The target is a CpsD/CapB family tyrosine-protein kinase from Actinomycetota, possibly a single domain of it: MRGGRAKLPVLAGISGPVPGEGRPWALRREDFEQLVVLGDRLVGHSAVLVTGWGGHGRDLAIAVAATACSAGRRTVLLECDLARPRLAADLGLPQSPGLHEYLRWEATPAEVLQPLSLAGSAASGASEPLVCITAGRQGADPVTLFGLGSFSHMTAKLRGAYELVVLSGPDLGTEPASLEAVAPHADCVLAAISSAQRGGSDGRAVRNALSALPMAALGTVVVGE

The starting binder is a nanobody of 121 residues: QVQLVESGGGLVQAGGSLRLSCTASGYIPSDSFLAWYRQAPGKERELVAAITGEGITHYADSVKGRFTISRDNTKNTVSLQMDSLKPEDTAVYYCNAQVFNRRTLLYDSFWGQGTQVTVSS

Predicted starting complex, target first:
């Protein structure tokens, strides 16, 4: 299965969010331009799993979702990092109810879908909100939650309702079992990496972790340059 | 706009059965989320049973094995068969439908006015 592949391509490089903007999250113009080009590579995919090392996956997932939404795609951003959830804090959204409560039948679809305005960012051209689902409350084993039939049903429903589902995945380095549990629900995988992770032992660790997934990664994005 | 009307409530002795029905006056997509909730005096509304468009069901632990939810998309109905009723099942029962709104990209939630179920000891 891995024959003929030499290395994962680097599809884009972004600097990451702009601190101190007074918005929960801001996207630099240069990053937006890079991600618009990457978005062309996502045409034909309905669900992308975004992962990464050390929190870089979250930044990339937000940026990819915001960029797709700005391009006119009906987009939902789903936080699948249940071990270290940050989406609510990063975007200024309620932490609960979210994915955890939904999967346990404690919250309804209407209660977990949260609109996010992109006004005041490089992605602000969108006429529709980015829709988000936070991780919800902590305290349950993520692999158990992702194995529930309610998760498979939810991801199928989201694919039917939205043009793009962005799964903000578990951490590539610290949550491999959870990542493997989420991956079957996506069409493709993007991996956010640092510059140091392009090569050496860190680069090998990234490639090894990605090779455990049931599909080939589309490529990587360097975050923090 | 969707309006939901419950029927089938009433007074029944413990151990008895009732069948609740909920009929929608407007279109409800076959993939909508449908549920029954109940609220006893002085208590919060609680989920009793839910059914997805694909027929996946869920029941509260207190009713599992005694209640059965079903849907008939051709008649725009959701039903709750309640067997082996207990006094603790006394409550107002509400029908709920959640329908995806393609304009807002969010779900609209519709509620019936409720039907009283009273189980005498």
């Amino acid at each position: 299965m891995r024959g003929g592949r030499a290395k994962l391509p680097v599809l884009a490089g972004i600097s990451g969010p702009v601190p101190g903007e007074g918005r929960p999250w801001a996207l630099r113009r240069e990053d937006f331009e890079q991600l618009v080009v990457l978005g062309d590579r996502l045409v034909g995919h309905s669900a992308v799993l975004v992962t990464g090392w050390g929190g870089h996956g979250r930044d990339l997932a937000i940026a990819v979702a915001a960029t797709a939404c700005s391009a006119g795609r009906r987009t939902v951003l789903l936080e699948c990092d249940l071990a270290r959830p940050r989406l609510a804090a990063d975007l200024g959204l309620p932490q609960s109810p979210g994915l955890h409560e939904y999967l346990r039948w404690e919250a309804t679809p209407a209660e977990v879908l949260q609109p996010l305005s992109l006004a005041g960012s490089a992605a602000s051209g969108a006429s529709e909100p980015l829709v988000c689902i936070t991780a919800g409350r902590q305290g349950a084993d993520p692999v158990t939650l992702f194995g529930l039939g309610s998760f498979s049903h939810m991801t199928a429903k989201l694919r039917g309702a939205y043009e793009l589902v962005v799964l903000s995945g578990p951490d590539l380095g610290t949550e491999p079992a959870s990542l493997e549990a989420v991956a079957p629900h996506a069409d493709c995988v993007l991996a956010a990496i640092s510059s140091a992770q392009r090569g050496g032992s860190d680069g090998r660790a990234v490639r090894n972790a990605l090779s455990a997934l049931p599909m080939a990664a589309l490529g990587t994005v360097v975050v923090g340059e | 706009q969707v309006q939901l009307v419950e029927s089938g409530g009433g007074l029944v002795q413990a151990g008895g059965s009732l069948r609740l029905s909920c009929t929608a006056s407007g279109y409800i997509p076959s993939d909508s989320f449908l549920a029954w909730y109940r609220q006893a005096p002085g208590k919060e509304r609680e989920l009793v049973a839910a059914i997805t468009g694909e027929g996946i069901t869920h029941y509260a632990d207190s009713v599992k094995g005694r209640f059965t939810i079903s849907r008939d998309n051709t008649k725009n109905t959701v039903s709750l068969q309640m067997d082996s009723l207990k006094p603790e099942d006394t409550a107002v029962y509400y029908c709920n439908a959640q329908v995806f709104n393609r304009r807002t990209l969010l779900y609209d939630s519709f509620w019936g006015q409720g039907t009283q179920v009273t189980v005498s000891s």

The site on the target combines helix residues such as Pro109, His153 and Lys157, the strand residues Pro115 and Val131, and loop residues including Arg74, Trp105, Thr108 and Tyr162. The nanobody meets it with all three binding loops, CDR1, CDR2 and CDR3. Numbering runs sequentially along each chain and follows no antibody scheme.

Every structure and outcome here is computed, with nothing measured in the lab. Each variant makes one swap in the working design, the best so far, and is compared with it.

## Histidine at 98

Q: What does Q98H do in the nanobody's CDR3?

A: It is predicted to be strongly deleterious, so Gln98 stays. The glutamine rests against the target's Thr108 and hydrogen bonds to it and to the backbone of Ala110. Histidine can form hydrogen bonds too, but its rigid ring probably cannot reach the same partners. The variant has no reliable pose to check this against.

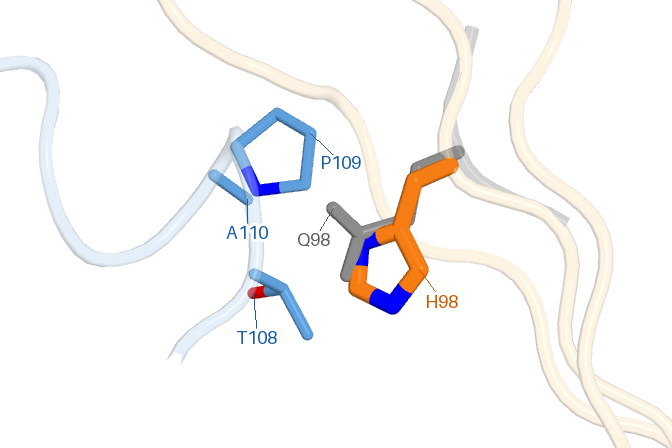
Q98H laid onto the earlier design's pose near Thr108, Pro109 and Ala110, with the old side chain in gray, the new one in orange and target residues in blue. These views use one predicted model apiece and draw its polar contacts as dashes; the discussion ignores those that don't recur across predictions.

## Proline at 105

Q: How does L105P, further along CDR3, fare?

A: This variant is predicted to bind better and becomes the working design. Leu105 lies against the target's Arg74, Glu128 and Tyr162, with a backbone hydrogen bond to Tyr162. Proline keeps that bond and the packing on Arg74 and Tyr162, while trading Glu128 for Pro129 and Val131. Its compact ring seems to suit these nonpolar neighbours, and may also steady the loop.

Elsewhere, the binder's Leu47 picks up the target's Trp105 and Gln98 picks up Pro109, while Glu54 stops packing on His153.

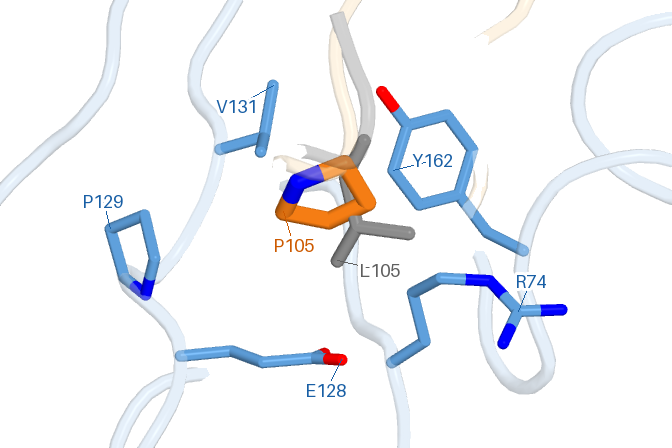
L105P with the target's Arg74, Glu128, Pro129, Val131 and Tyr162.

## Threonine at 102

Q: What happens with R102T in CDR3?

A: The swap is predicted to impair binding and is dropped. The binder's Arg102 sits near the target's Arg74, so removing a positive charge might be expected to relieve repulsion. Threonine, however, only grazes Arg74 and Glu128. The contacts do not explain the loss, and a nearby like charge is evidently not enough to mark a residue for replacement.

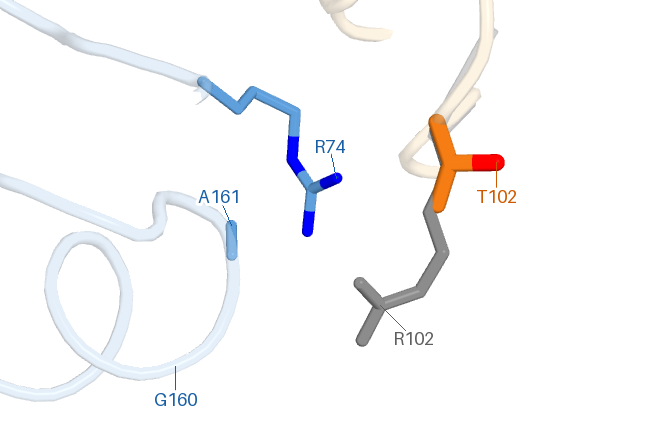
R102T with the target's Arg74, Gly160 and Ala161.

## Lysine at 100

Q: What is the effect of F100K, also in CDR3?

A: The variant is predicted to bind far worse, and Phe100 remains. Its ring packs against the target's Arg74, Ala161 and Tyr162. Lysine gives up that flat surface and would bring a positive charge toward Arg74. Either could hurt, though no dependable pose emerges to tell them apart.

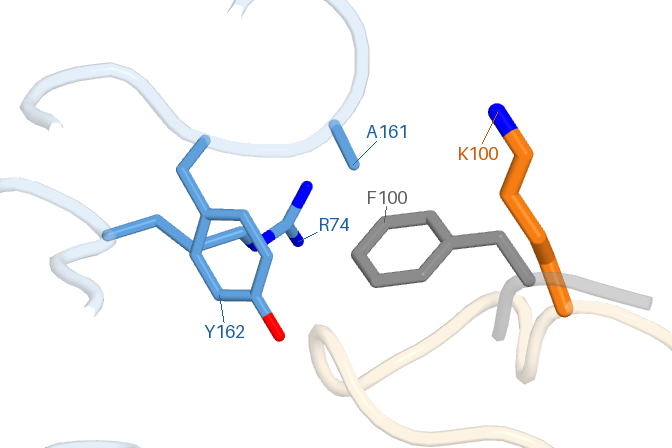
F100K with the target's Arg74, Ala161 and Tyr162.

## Asparagine at 98

Q: Q98N keeps the amide and shortens the side chain by one carbon. How does it do?

A: It is predicted to be strongly deleterious and is set aside. Gln98 now packs on the target's Thr108 and Pro109 while still bonding to Thr108 and the Ala110 backbone. Asparagine, like histidine, yields no trustworthy pose. Together these variants suggest that the position needs glutamine's particular reach and geometry as well as its polarity.

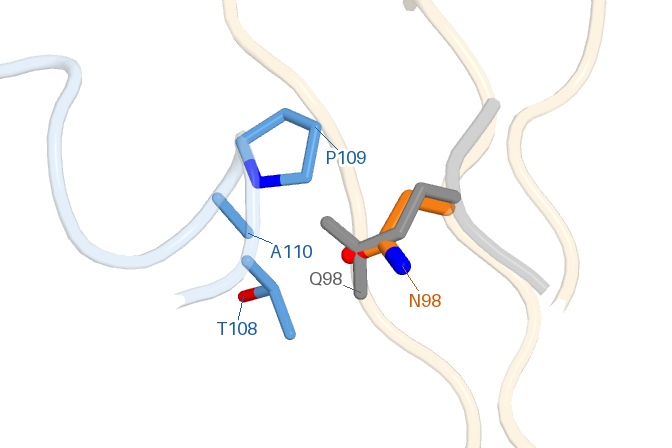
Q98N with the target's Thr108, Pro109 and Ala110.

## Serine at 52

Q: What comes of T52S in CDR2?

A: Binding is predicted to be worse, so the working design keeps Thr52. Threonine packs on the target's His153, whereas serine, a methyl group smaller, hardly reaches it. The binder's Leu47 and Ala50 also lose the target's Trp105, and Gln98 loses Pro109. Leu47 meets Thr108 instead and His58 bonds to the Trp105 backbone, but these gains apparently fail to offset the looser fit.

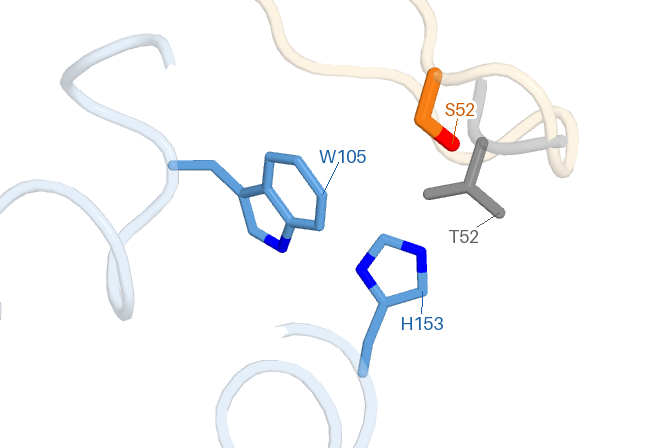
T52S with the target's Trp105 and His153.

## Tryptophan at 107

Q: How does the larger ring of Y107W perform in CDR3?

A: It is predicted to impair binding and is not kept. The binder's Tyr107 lies on the target's Pro109, Ala110 and Leu113. Tryptophan retains these and extends to Leu158, Ala161 and Tyr162, so lost packing is not the explanation. The extra bulk or the missing hydroxyl may be responsible. Touching more of the target does not guarantee a better prediction.

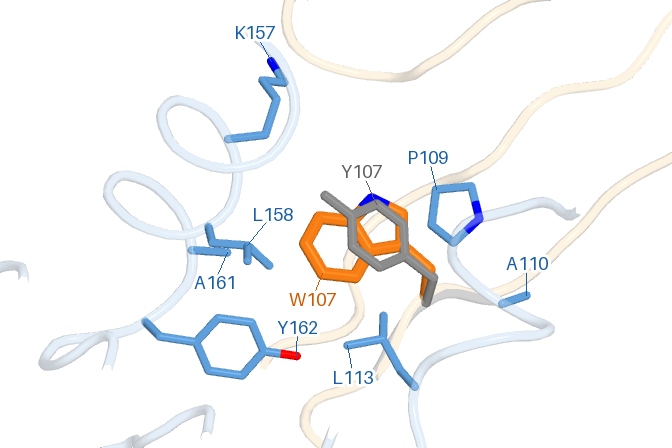
Y107W with the target's Pro109, Ala110, Leu113, Lys157, Leu158, Ala161 and Tyr162.

## Glutamate at 33

Q: What does F33E do in CDR1?

A: It is predicted to be strongly beneficial and joins Pro105 in the working design. Phe33 packed on the target's Trp105, Thr108 and Pro109 at the start, but by this stage it only brushes Pro109. Glutamate hydrogen bonds to the target's Tyr102 and His153 and packs against Tyr102, Pro109 and Lys157. The binder's Tyr107 also gains contact with Lys157.

The likely reason is that an underused greasy ring gives way to a carboxylate, which can accept hydrogen bonds from the surrounding polar groups and complements the nearby lysine.

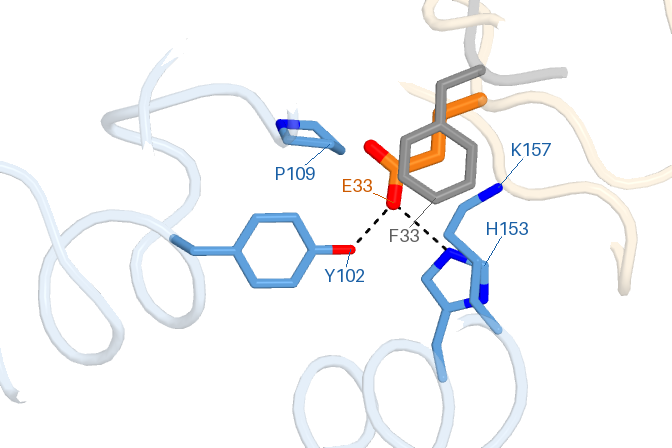
F33E with the target's Tyr102, Pro109, His153 and Lys157.

## Aspartate at 105

Q: What happens when P105D puts an acid in CDR3?

A: The variant is predicted to bind much worse, and Pro105 stays. Proline by now nestles among the target's Arg74, Glu128, Pro129, Val131 and Tyr162. Aspartate keeps the backbone bond to Tyr162 and forms a salt bridge with Arg74, but packs only on that arginine and sits near the negative Glu128. The salt bridge seems a poor trade for lost nonpolar contact and added repulsion.

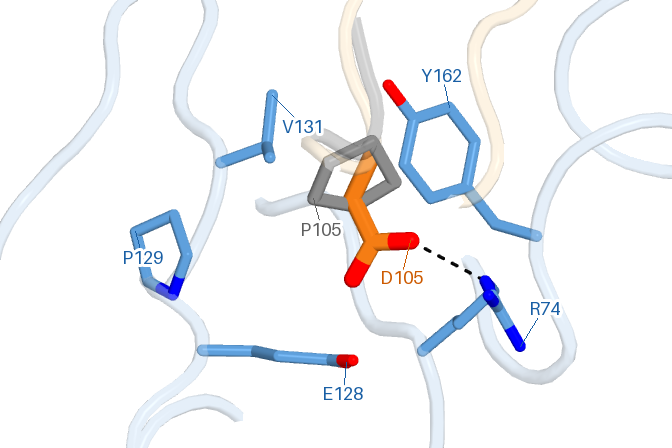
P105D with the target's Arg74, Glu128, Pro129, Val131 and Tyr162.

## Glutamine at 103

Q: What about R103Q in the same loop?

A: It is predicted to be neutral, and the working design retains Arg103. Arginine and glutamine both merely skim the target's Glu128, which suggests that this side chain contributes little. The binder's Glu33 and Tyr107 stop packing on Lys157, at no evident cost.

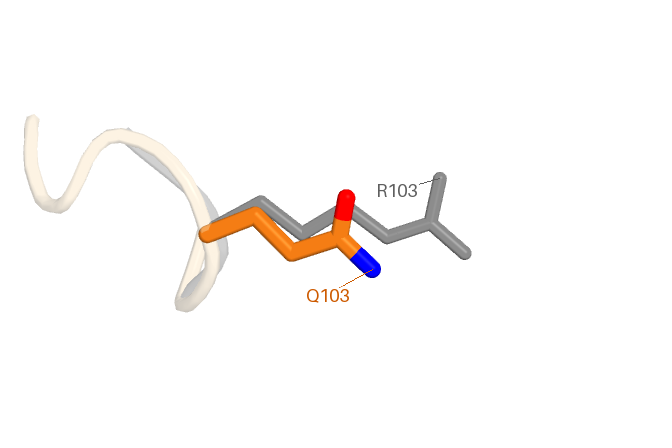
R103Q, with no target residue close enough to be drawn.

## Phenylalanine at 58

Q: How does H58F in CDR2 turn out?

A: The swap is predicted to be deleterious, so His58 remains. Histidine packs on the target's Trp105, and phenylalanine keeps that contact while adding His153. The trouble may lie in CDR1, where Asp31 loses its backbone hydrogen bond to Lys157 and Glu33 loses its bond to the target's Tyr102. Glu33 trades packing on Lys157 for a salt bridge with it, and Phe100 meets Arg74, but neither appears to compensate.

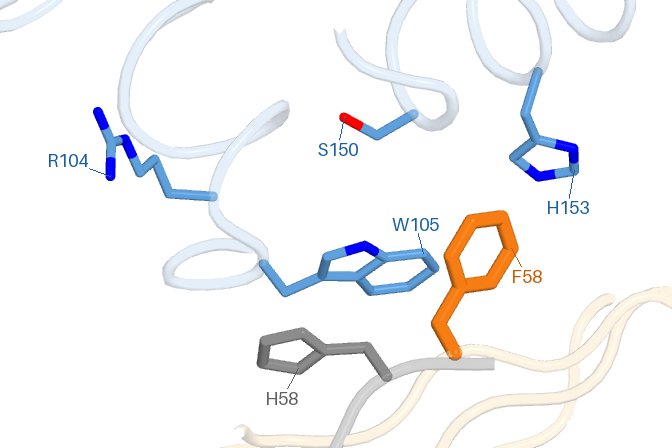
H58F with the target's Arg104, Trp105, Ser150 and His153.

## Phenylalanine at 107

Q: What follows when Y107F removes a hydroxyl from CDR3?

A: Binding is predicted to be impaired, and Tyr107 stays. Phenylalanine preserves tyrosine's contacts with the target's Pro109, Ala110, Leu113 and Lys157 and adds Ala161. CDR1 again rearranges: Asp31 loses its backbone bond to Lys157, and Glu33 gives up its bonds to Tyr102 and His153 for a salt bridge with Lys157. Phe100 also picks up Arg74.

Both replacements for Tyr107 lack its hydroxyl, so that group may matter, although it shows no hydrogen bond to the target.

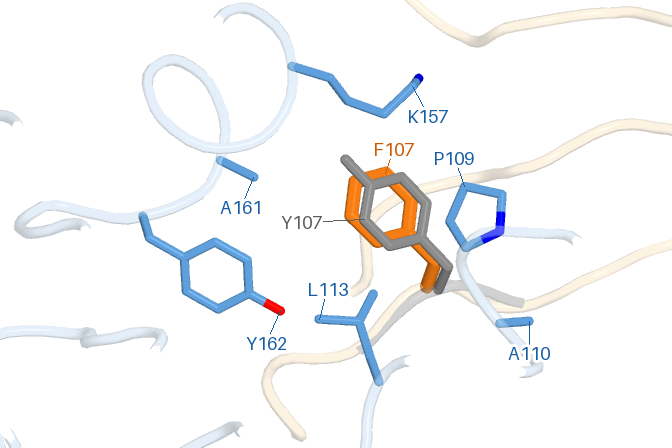
Y107F with the target's Pro109, Ala110, Leu113, Lys157, Ala161 and Tyr162.

## Isoleucine at 100

Q: F100I exchanges an aromatic side chain for a branched one. What is the result?

A: It is predicted to be strongly deleterious and is not carried forward. Phe100 packs on the target's Ala161 and Tyr162, while isoleucine reaches only Ala161. The binder's Glu33 also loses its bond to His153 and its packing on Lys157. Taken with the lysine variant, this suggests that the position needs a ring against Tyr162, and that hydrophobicity alone is insufficient.

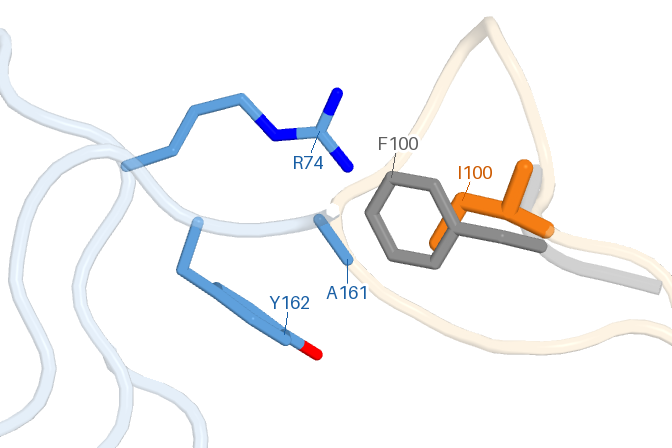
F100I with the target's Arg74, Ala161 and Tyr162.

## Arginine at 52

Q: What does T52R do in CDR2?

A: It is predicted to improve binding and enters the working design. Thr52 packs only on the target's His153. Arginine lies along His153, Tyr102 and Trp105, and hydrogen bonds to Ser150 and to the backbones of Tyr102 and Ala107. The binder's Ile56 gains contact with Trp105 and Gly149, while Glu33 stops packing on Lys157.

Serine, threonine and arginine together suggest that this spot has room to fill, and suits a long side chain with hydrogen bond donors at its tip.

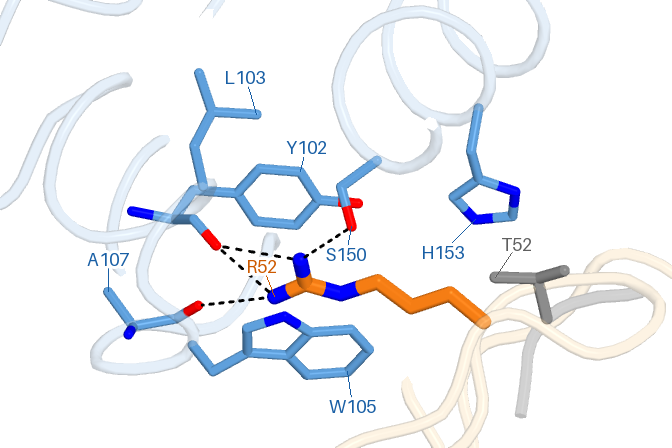
T52R with the target's Tyr102, Leu103, Trp105, Ala107, Ser150 and His153.

## What this target wants

The best design carries F33E/T52R/L105P. It is predicted to bind far better than the start, with a confidently modelled interface.

Its sequence is: QVQLVESGGGLVQAGGSLRLSCTASGYIPSDSELAWYRQAPGKERELVAAIRGEGITHYADSVKGRFTISRDNTKNTVSLQMDSLKPEDTAVYYCNAQVFNRRTPLYDSFWGQGTQVTVSS

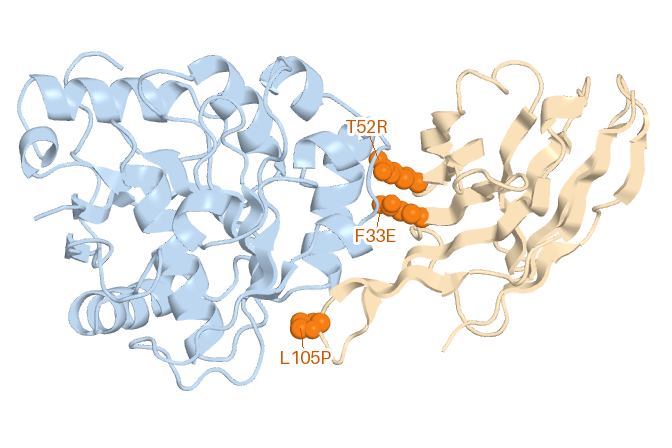
The final complex, with the target in pale blue, the binder in pale orange and side chains that differ from the start as orange spheres.

Around the target's Tyr102, Ser150 and His153, the predictions favor polar side chains that both pack and hydrogen bond: glutamate at binder position 33 and arginine at 52. Beside them, Ala50, Ile56 and His58 cover the target's Trp105, and the Asp31 backbone bonds to Lys157.

In CDR3, they favor glutamine at 98 to reach Thr108 and the Ala110 backbone, phenylalanine at 100 against Ala161 and Tyr162, and tyrosine at 107 over Pro109, Ala110 and Leu113. Compact, nonpolar proline suits 105, beside Pro129 and Val131. Leu106, never varied, packs on Leu113, Pro115 and Val131. Arginine is preferred to threonine at 102, while 103 tolerates glutamine.

The predictions argue against shortening 52 or 98, removing the ring at 100, placing an acid at 105, and exchanging the rings at 58, 98 or 107 positions' present side chains for the ring alternatives tried. Extra contacts or a new salt bridge offer no assurance of better predicted binding when existing packing or hydrogen bonds are lost.